# Fitting a minibinder to a helical surface of an OsmC-like protein

The helical site on this bacterial OsmC-like protein posed a problem of mixed chemistry. Small nonpolar side chains and aromatic rings lay among arginines and histidines, so a partner had to cover greasy surface while accommodating charged and hydrogen-bonding groups.

Target sequence: MDEMLVEHEGGDRYRVRIRGHELVVDQPQDDGGEDAGPTPTELFVAGLASCVAFYAGRFLRRHGLPTEGLAVECGFAFAEDRPSRVGRVGIVVRLPAGVPEERRAALRAVVEHCTVHNSLRRPPEVAIELRG

Starting minibinder, 79 residues: NPEWLRKLAEKLSVEDLADFIAMQFDIGASYAEIEEFVKRLRAEGDISKKEALRRFVDEFVEDDEVKELALEFVDEMFQ

All structures and binding changes described here came from computational prediction, and none from experiment.

The binder's first helix and the following loop lay against target A105, A106, A109 and H113. Its second helix set F20 and M23 against target V110 and its neighbours, while binder D16, D19 and D26 paired with target R103, R62 and R58, respectively. In each round, a script mutated the incumbent, the best binder so far.

## Round 1: N1G and Y31F

Binder N1 had no lasting contact with the target, and Y31, in the third helix, rested on target H63. The pair of mutations was predicted to be harmless but no improvement, and the starting design stayed. F31 also rested on H63, suggesting that the tyrosine hydroxyl mattered little.

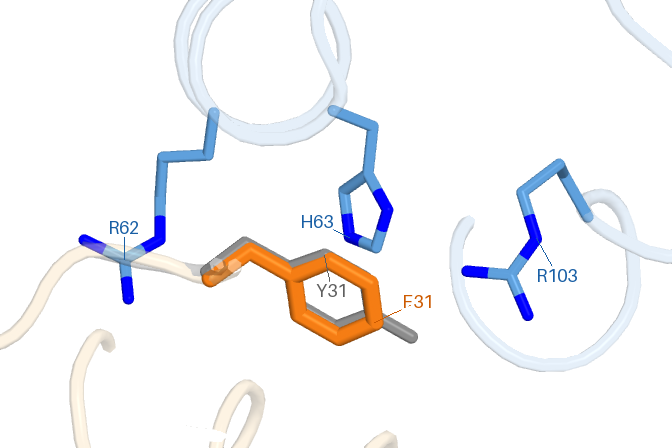
Y31F near target R62, H63 and R103, with the old side chain gray, the new one orange and target residues blue. The close-ups each come from a single predicted structure, whose polar contacts are dashed; the text goes by what most predictions agree on, which may be fewer bonds.

## Round 2: W4T, L8F, D16W and Y31D

Binder W4, L8 and Y31 had touched target H113, A109 and H63, respectively, while D16 formed a salt bridge with target R103. Predicted affinity fell sharply. The variant could not be placed reliably on the target, perhaps because several separate supports had changed at once.

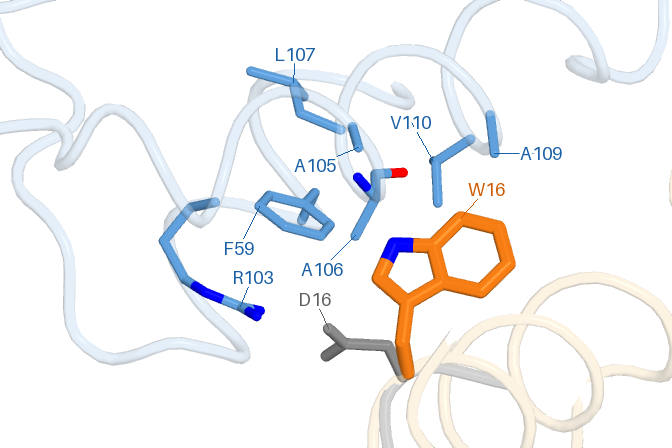
D16W laid onto the earlier design's pose, near target R103, A106 and V110.

## Round 3: L8I, L12W, D19R and A29E

The two binder leucines had covered target A105, A106 and A109. Binder D19 had bonded to target R62 and H63, and the backbone of A29 to R62. This variant was predicted to bind far worse, and its position was uncertain. An arginine facing R62 could have been repelled, though no mutation was tested alone.

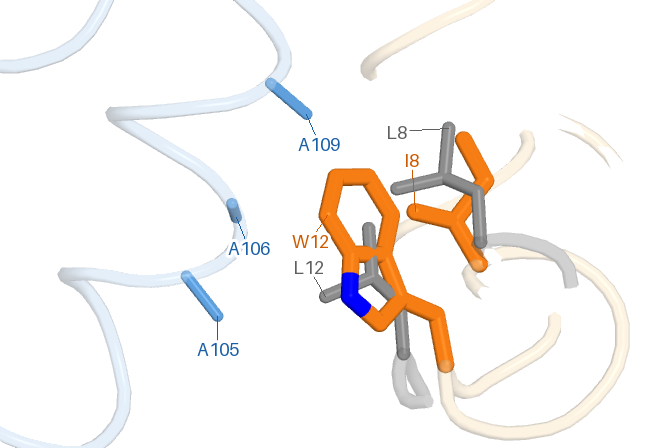
L12W and L8I beside target A105, A106 and A109.

## Round 4: A22V and Y31F

A22, in the binder's second helix, had only grazed target R62, and Y31 had lain against target H63. Predicted affinity rose, and both mutations entered the incumbent. V22 now pressed against R62, while F31 kept the H63 contact. Since Y31F had appeared neutral in round 1, the likelier contributor was valine, whose extra methyl groups could reach the arginine.

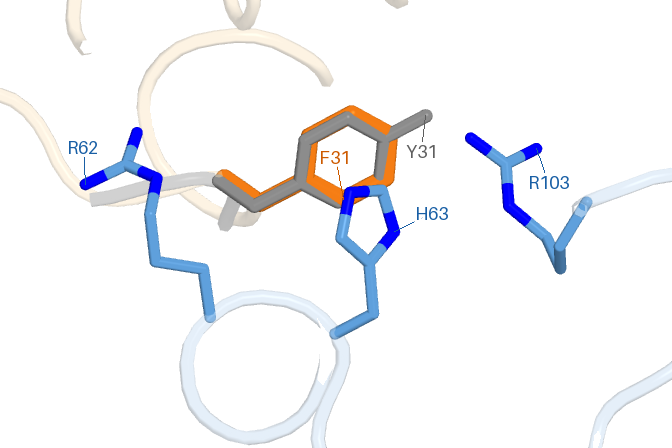
Y31F with target R62, H63 and R103.

## Round 5: F20T and A29L

The ring of binder F20 had spanned target A109, V110 and H113, and loop residue A29 had hydrogen-bonded through its backbone to target R62. The combination was predicted to be very harmful, and no dependable binding geometry emerged. Threonine was probably too small and polar to replace the ring, although leucine may also have disturbed the loop.

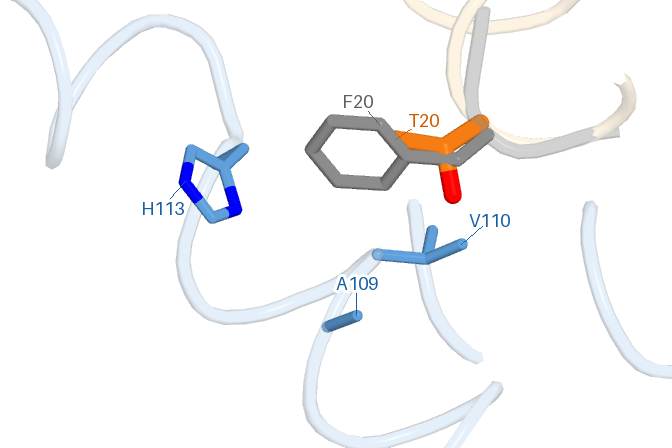
F20T opposite target A109, V110 and H113.

## Round 6: D16S and M23W

Binder D16 had contacted target R103 and A106, while M23 sat among target Y55, R58, F59, R62 and V110. The variant ranked far worse and had no trustworthy placement. Loss of the acid, crowding by tryptophan, or both could have been responsible.

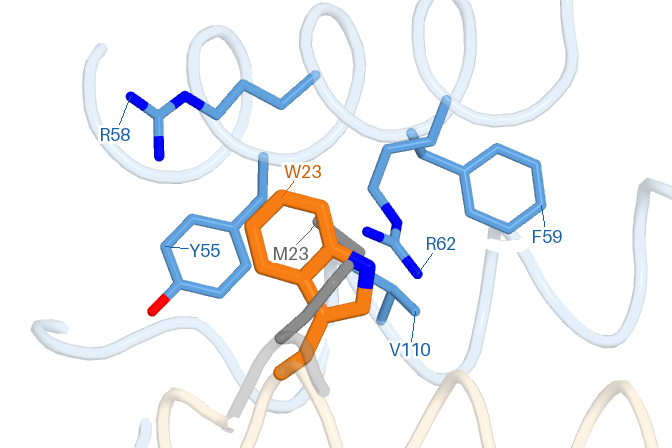
M23W among target Y55, R58, F59, R62 and V110.

## Round 7: D19E and E72Q

Binder D19 had made a salt bridge to target R62 and a hydrogen bond to target H63, whereas E72, in the fifth helix, had no persistent target partner. Predicted affinity was essentially unchanged, and the incumbent stayed. E19 kept both bonds and also leaned on target F59 and R62, so the site apparently accepted a longer acid without rewarding it.

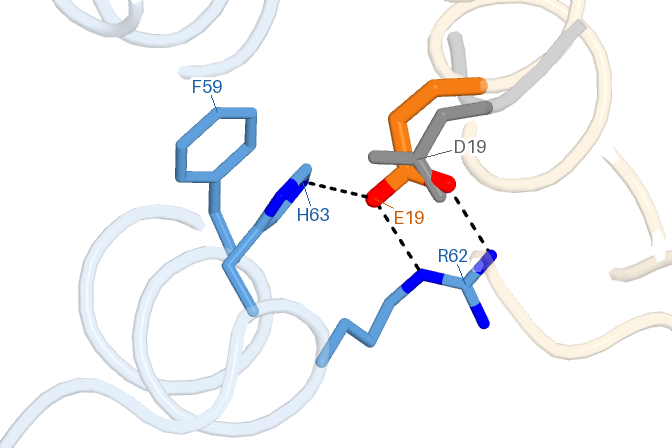
D19E beside target F59, R62 and H63.

## Round 8: L8Q and D26Q

Binder L8 had covered target A109, and loop residue D26 had paired with target R58. Together the mutations were predicted to diminish binding. Neither glutamine held a stable contact, though binder W4 now reached A109. The cost plausibly came from losing a nonpolar contact, a charge pair, or both.

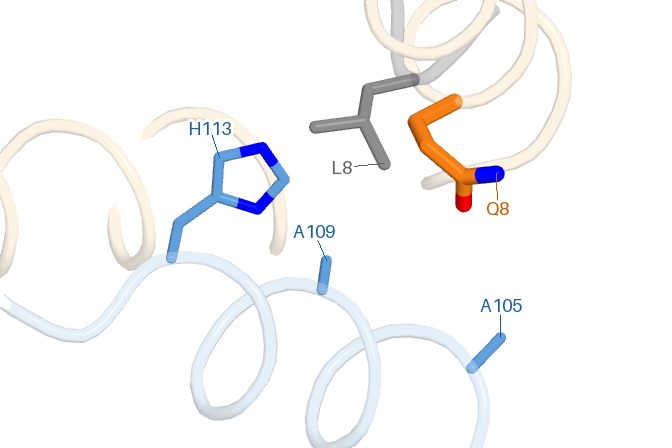
L8Q near target A105, A109 and H113.

## Round 9: D19M and M23F

In the binder's second helix, D19 had made polar bonds to target R62 and H63, and M23 had nestled among target Y55, R58, F59, R62 and V110. The pair was predicted to boost binding and was carried forward.

M19 lay against target F59, R62 and H63, and F23 kept its predecessor's partners. The backbones of binder I27 and F31 gained hydrogen bonds to R62, and F31 reached target R103, while binder D26 lost its bridge to R58. Nonpolar packing and backbone bonds seemingly outweighed the lost charge pairs, but neither mutation could be credited separately.

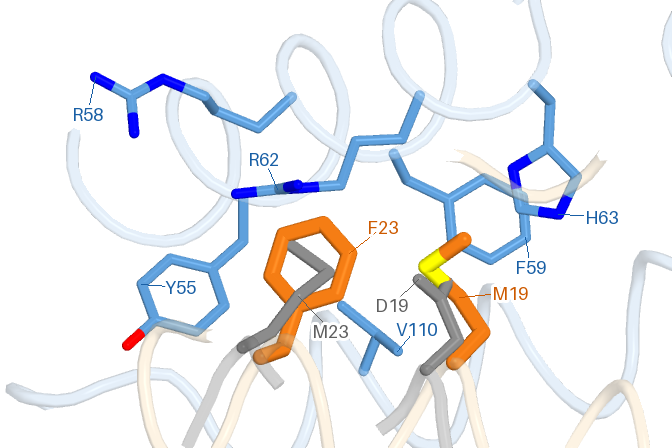
M23F and D19M with target Y55, R58, F59, R62, H63 and V110.

## Round 10: D16E and F23V

Binder D16 had bridged to target R103, and F23 had occupied the patch around target Y55, F59 and V110. Predicted affinity dropped steeply, leaving the bound arrangement unresolved. Short, branched valine may have underfilled the patch, and the longer acid may have fitted R103 less well.

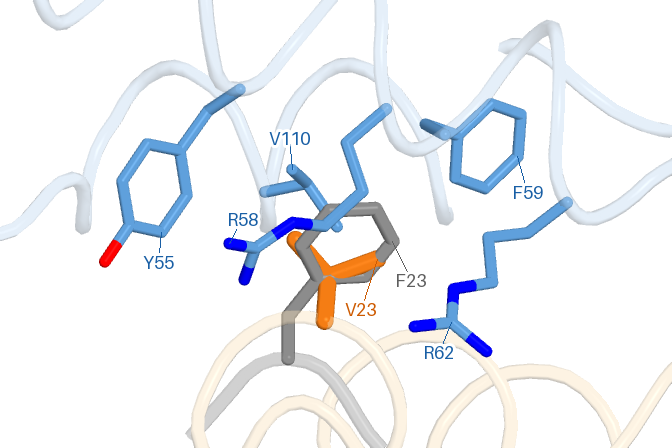
F23V facing target Y55, R58, F59, R62 and V110.

## Round 11: N1E and F31I

Binder N1 had no regular partner, while F31 touched target H63 and R103 and shared a backbone hydrogen bond with target R62. The variant was predicted to bind much worse. Yet E1 remained unengaged, I31 kept those contacts and added packing against R62, and binder E35 gained a salt bridge to R103. The contacts did not explain the loss.

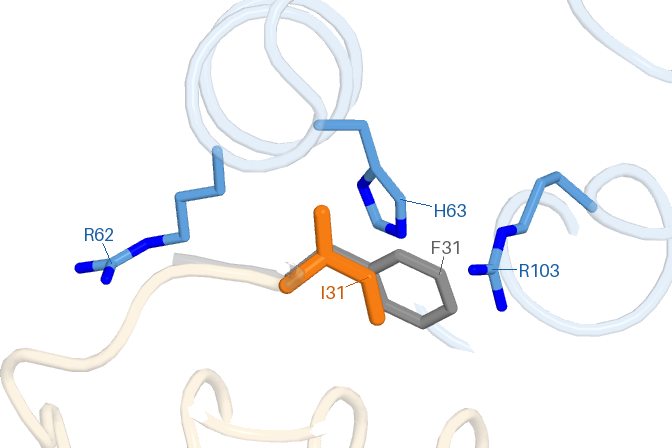
F31I beside target R62, H63 and R103.

## Round 12: L8M, D16Y, Q24L and I27E

Binder L8 had met target A109, and D16 target R103 and A106. Binder Q24 had hydrogen-bonded to target N118 and the H113 backbone, and the I27 backbone to target R62. The set ranked far worse, with no credible docked arrangement. Tyrosine could not reproduce the salt bridge, nor leucine the glutamine's hydrogen bonds, making both plausible causes.

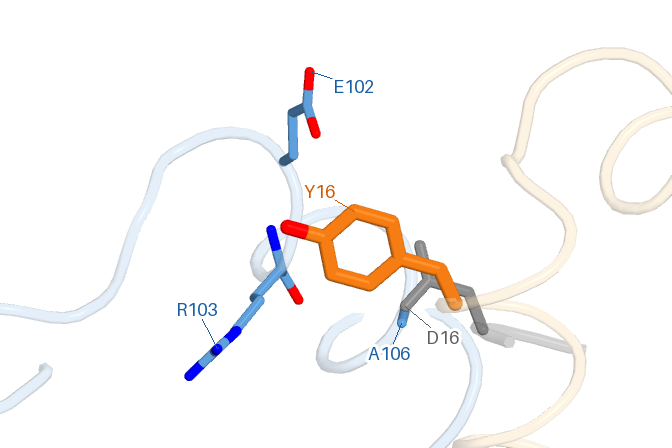
D16Y near target E102, R103 and A106.

## Round 13: V22E, F23Y, A29T and F31R

All four original binder residues had contacted target R62, with F23 also reaching the patch around target F59, and F31 reaching target H63 and R103. The mutations were predicted to be strongly harmful, and new contacts could not be assigned. Added charges and hydroxyls may have spoiled the packing around R62.

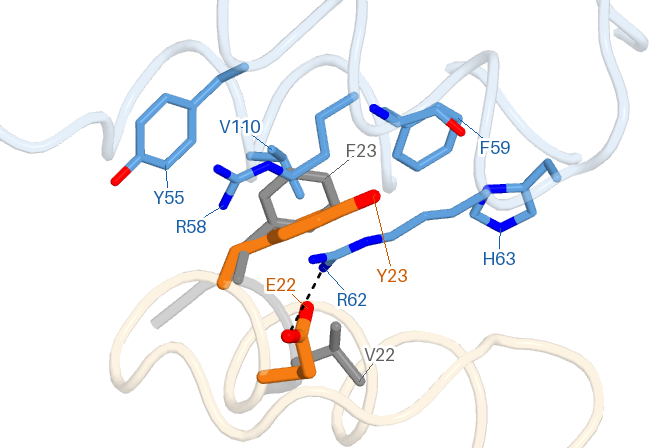
F23Y and V22E with target Y55, R58, F59, R62, H63 and V110.

## Round 14: F23M, G28P, S30D and R40K

Binder F23 had contacted target Y55, R58, F59, R62 and V110. Loop residues G28 and S30 had merely brushed R62, and R40, in the third helix, had no steady partner on the target. The variant ranked better and became the incumbent.

M23 kept all those contacts except R62, which gained a salt bridge from binder D26. P28 and D30 stayed marginal, and K40 unengaged. Proline may have stiffened the loop, and aspartate may have complemented the site's positive charge, but the four effects were not separated.

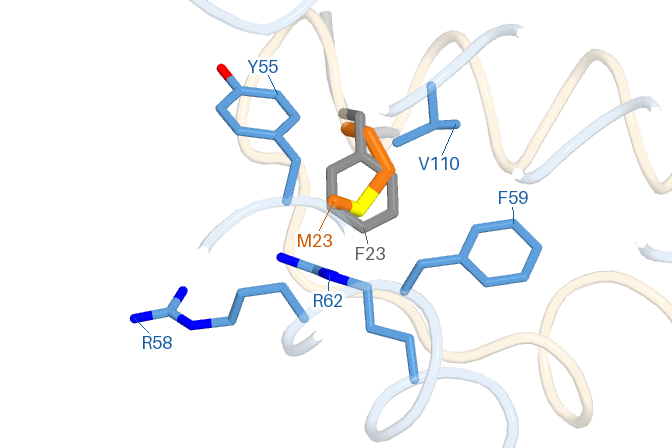
F23M among target Y55, R58, F59, R62 and V110.

## Round 15: N1M and I27L

Binder N1 had been free of lasting contacts, and I27 had bonded through its backbone to target R62. The mutations were predicted to be neutral and were not kept. M1 stayed free and L27 preserved the bond, as expected of an interaction made by the main chain.

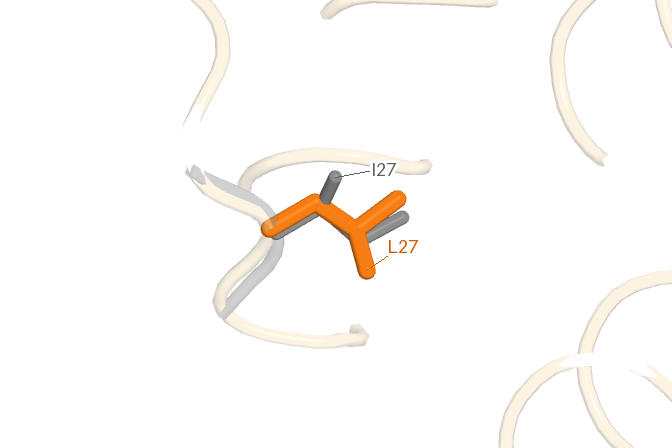
I27L, with no target residue near enough to be drawn.

## Round 16: D26V and F31L

Binder D26 had paired with target R62, while F31 engaged target R62, H63 and R103. Predicted affinity fell a long way. V26 held no stable contact, and binder M23 lost target F59, although L31 retained the ring's partners and binder E35 bridged to R103. The missing acid and the missing ring were both possible causes.

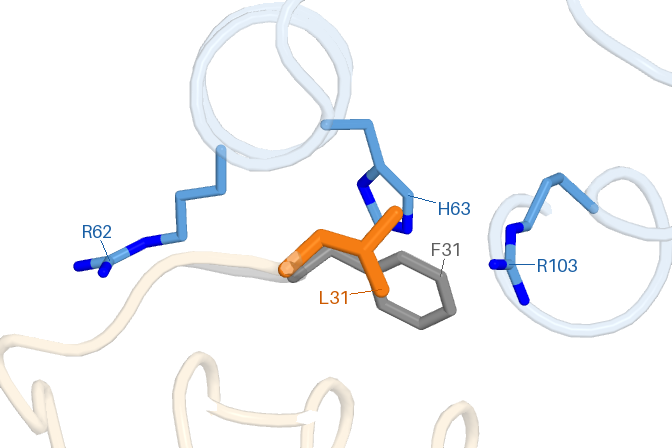
F31L beside target R62, H63 and R103.

## Round 17: D16S and F31I

Binder D16 and F31 had both met target R103, with D16 also touching target A106, and F31 target R62 and H63. This pair was predicted to diminish binding greatly. S16 lost the salt bridge and scarcely reached A106, which binder L12 also released. I31 kept the ring's partners, and a new bridge from binder E35 to R103 apparently failed to compensate. Each mutation had appeared in an earlier steep loss, so either could have contributed.

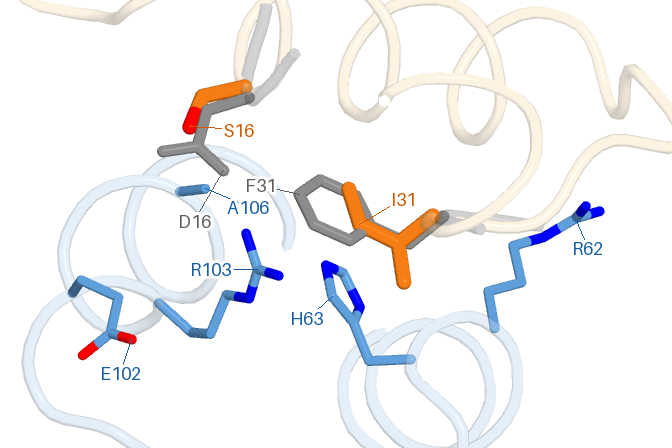
F31I and D16S with target R62, H63, E102, R103 and A106.

## Round 18: N1G, W4E, M19D and D30S

Binder W4 had rested on target H113, and M19 on target F59, R62 and H63. D30 had skimmed R62, and N1 had been unengaged. The variant was predicted to bind worse and was dropped.

E4 bonded to target H113 and R121 but approached the like charge of target E112. D19 regained its polar bonds to R62 and H63, while binder D26, I27 and F31 lost theirs to R62. This partly mirrored round 9, suggesting that an acid at position 19 competed with the loop for that arginine.

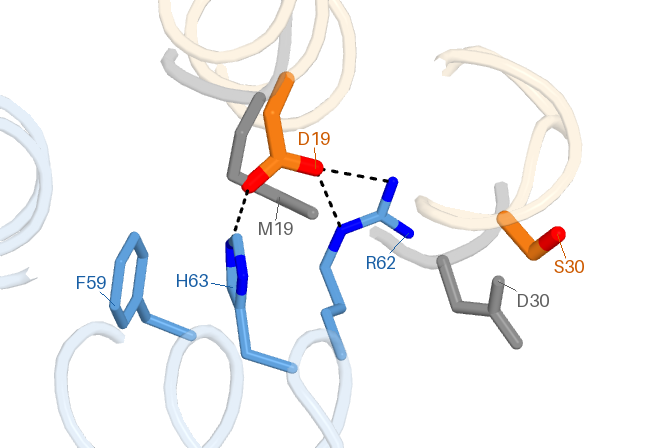
M19D and D30S near target F59, R62 and H63.

## The design carrying D19M, A22V, G28P, S30D, Y31F and R40K

The round 14 variant was the best overall. It ranked far better than the start, and its interface was predicted with confidence.

Final sequence: NPEWLRKLAEKLSVEDLAMFIVMQFDIPADFAEIEEFVKKLRAEGDISKKEALRRFVDEFVEDDEVKELALEFVDEMFQ

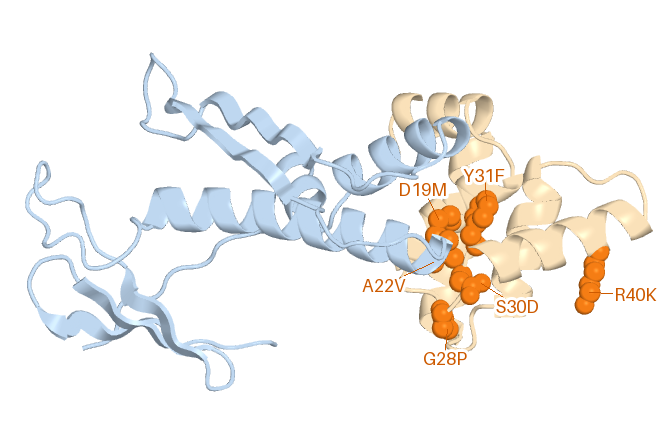
The whole final complex, with the target pale blue, the binder pale orange and side chains that differ from the start as orange spheres.

## What the predictions favored

Because mutations always came in groups, preferences at single positions remained inferences. The predictions favored a nonpolar face on the binder's second helix: M19 against target F59, R62 and H63, F20 across target A109, V110 and H113, and V22 against R62. Binder position 23 accepted methionine or phenylalanine, whereas valine, tyrosine and tryptophan appeared only in far poorer variants. Binder W4, L8 and L12 extended the cover over H113 and the target's alanines.

Around this face, the favored designs kept specific polar partners: binder D16 for target R103, Q24 for target H113 and N118, and D26 for a target arginine. The best also held target R62 through the backbones of binder residues 27, 29 and 31, and carried an aromatic ring at position 31 against target H63.

The changes to avoid, by these predictions, were replacing D16, Q24 or D26, shrinking F20, making L8 polar, putting a positive charge at position 19, and giving up the ring at position 31, even for an aliphatic side chain that reached the same partners.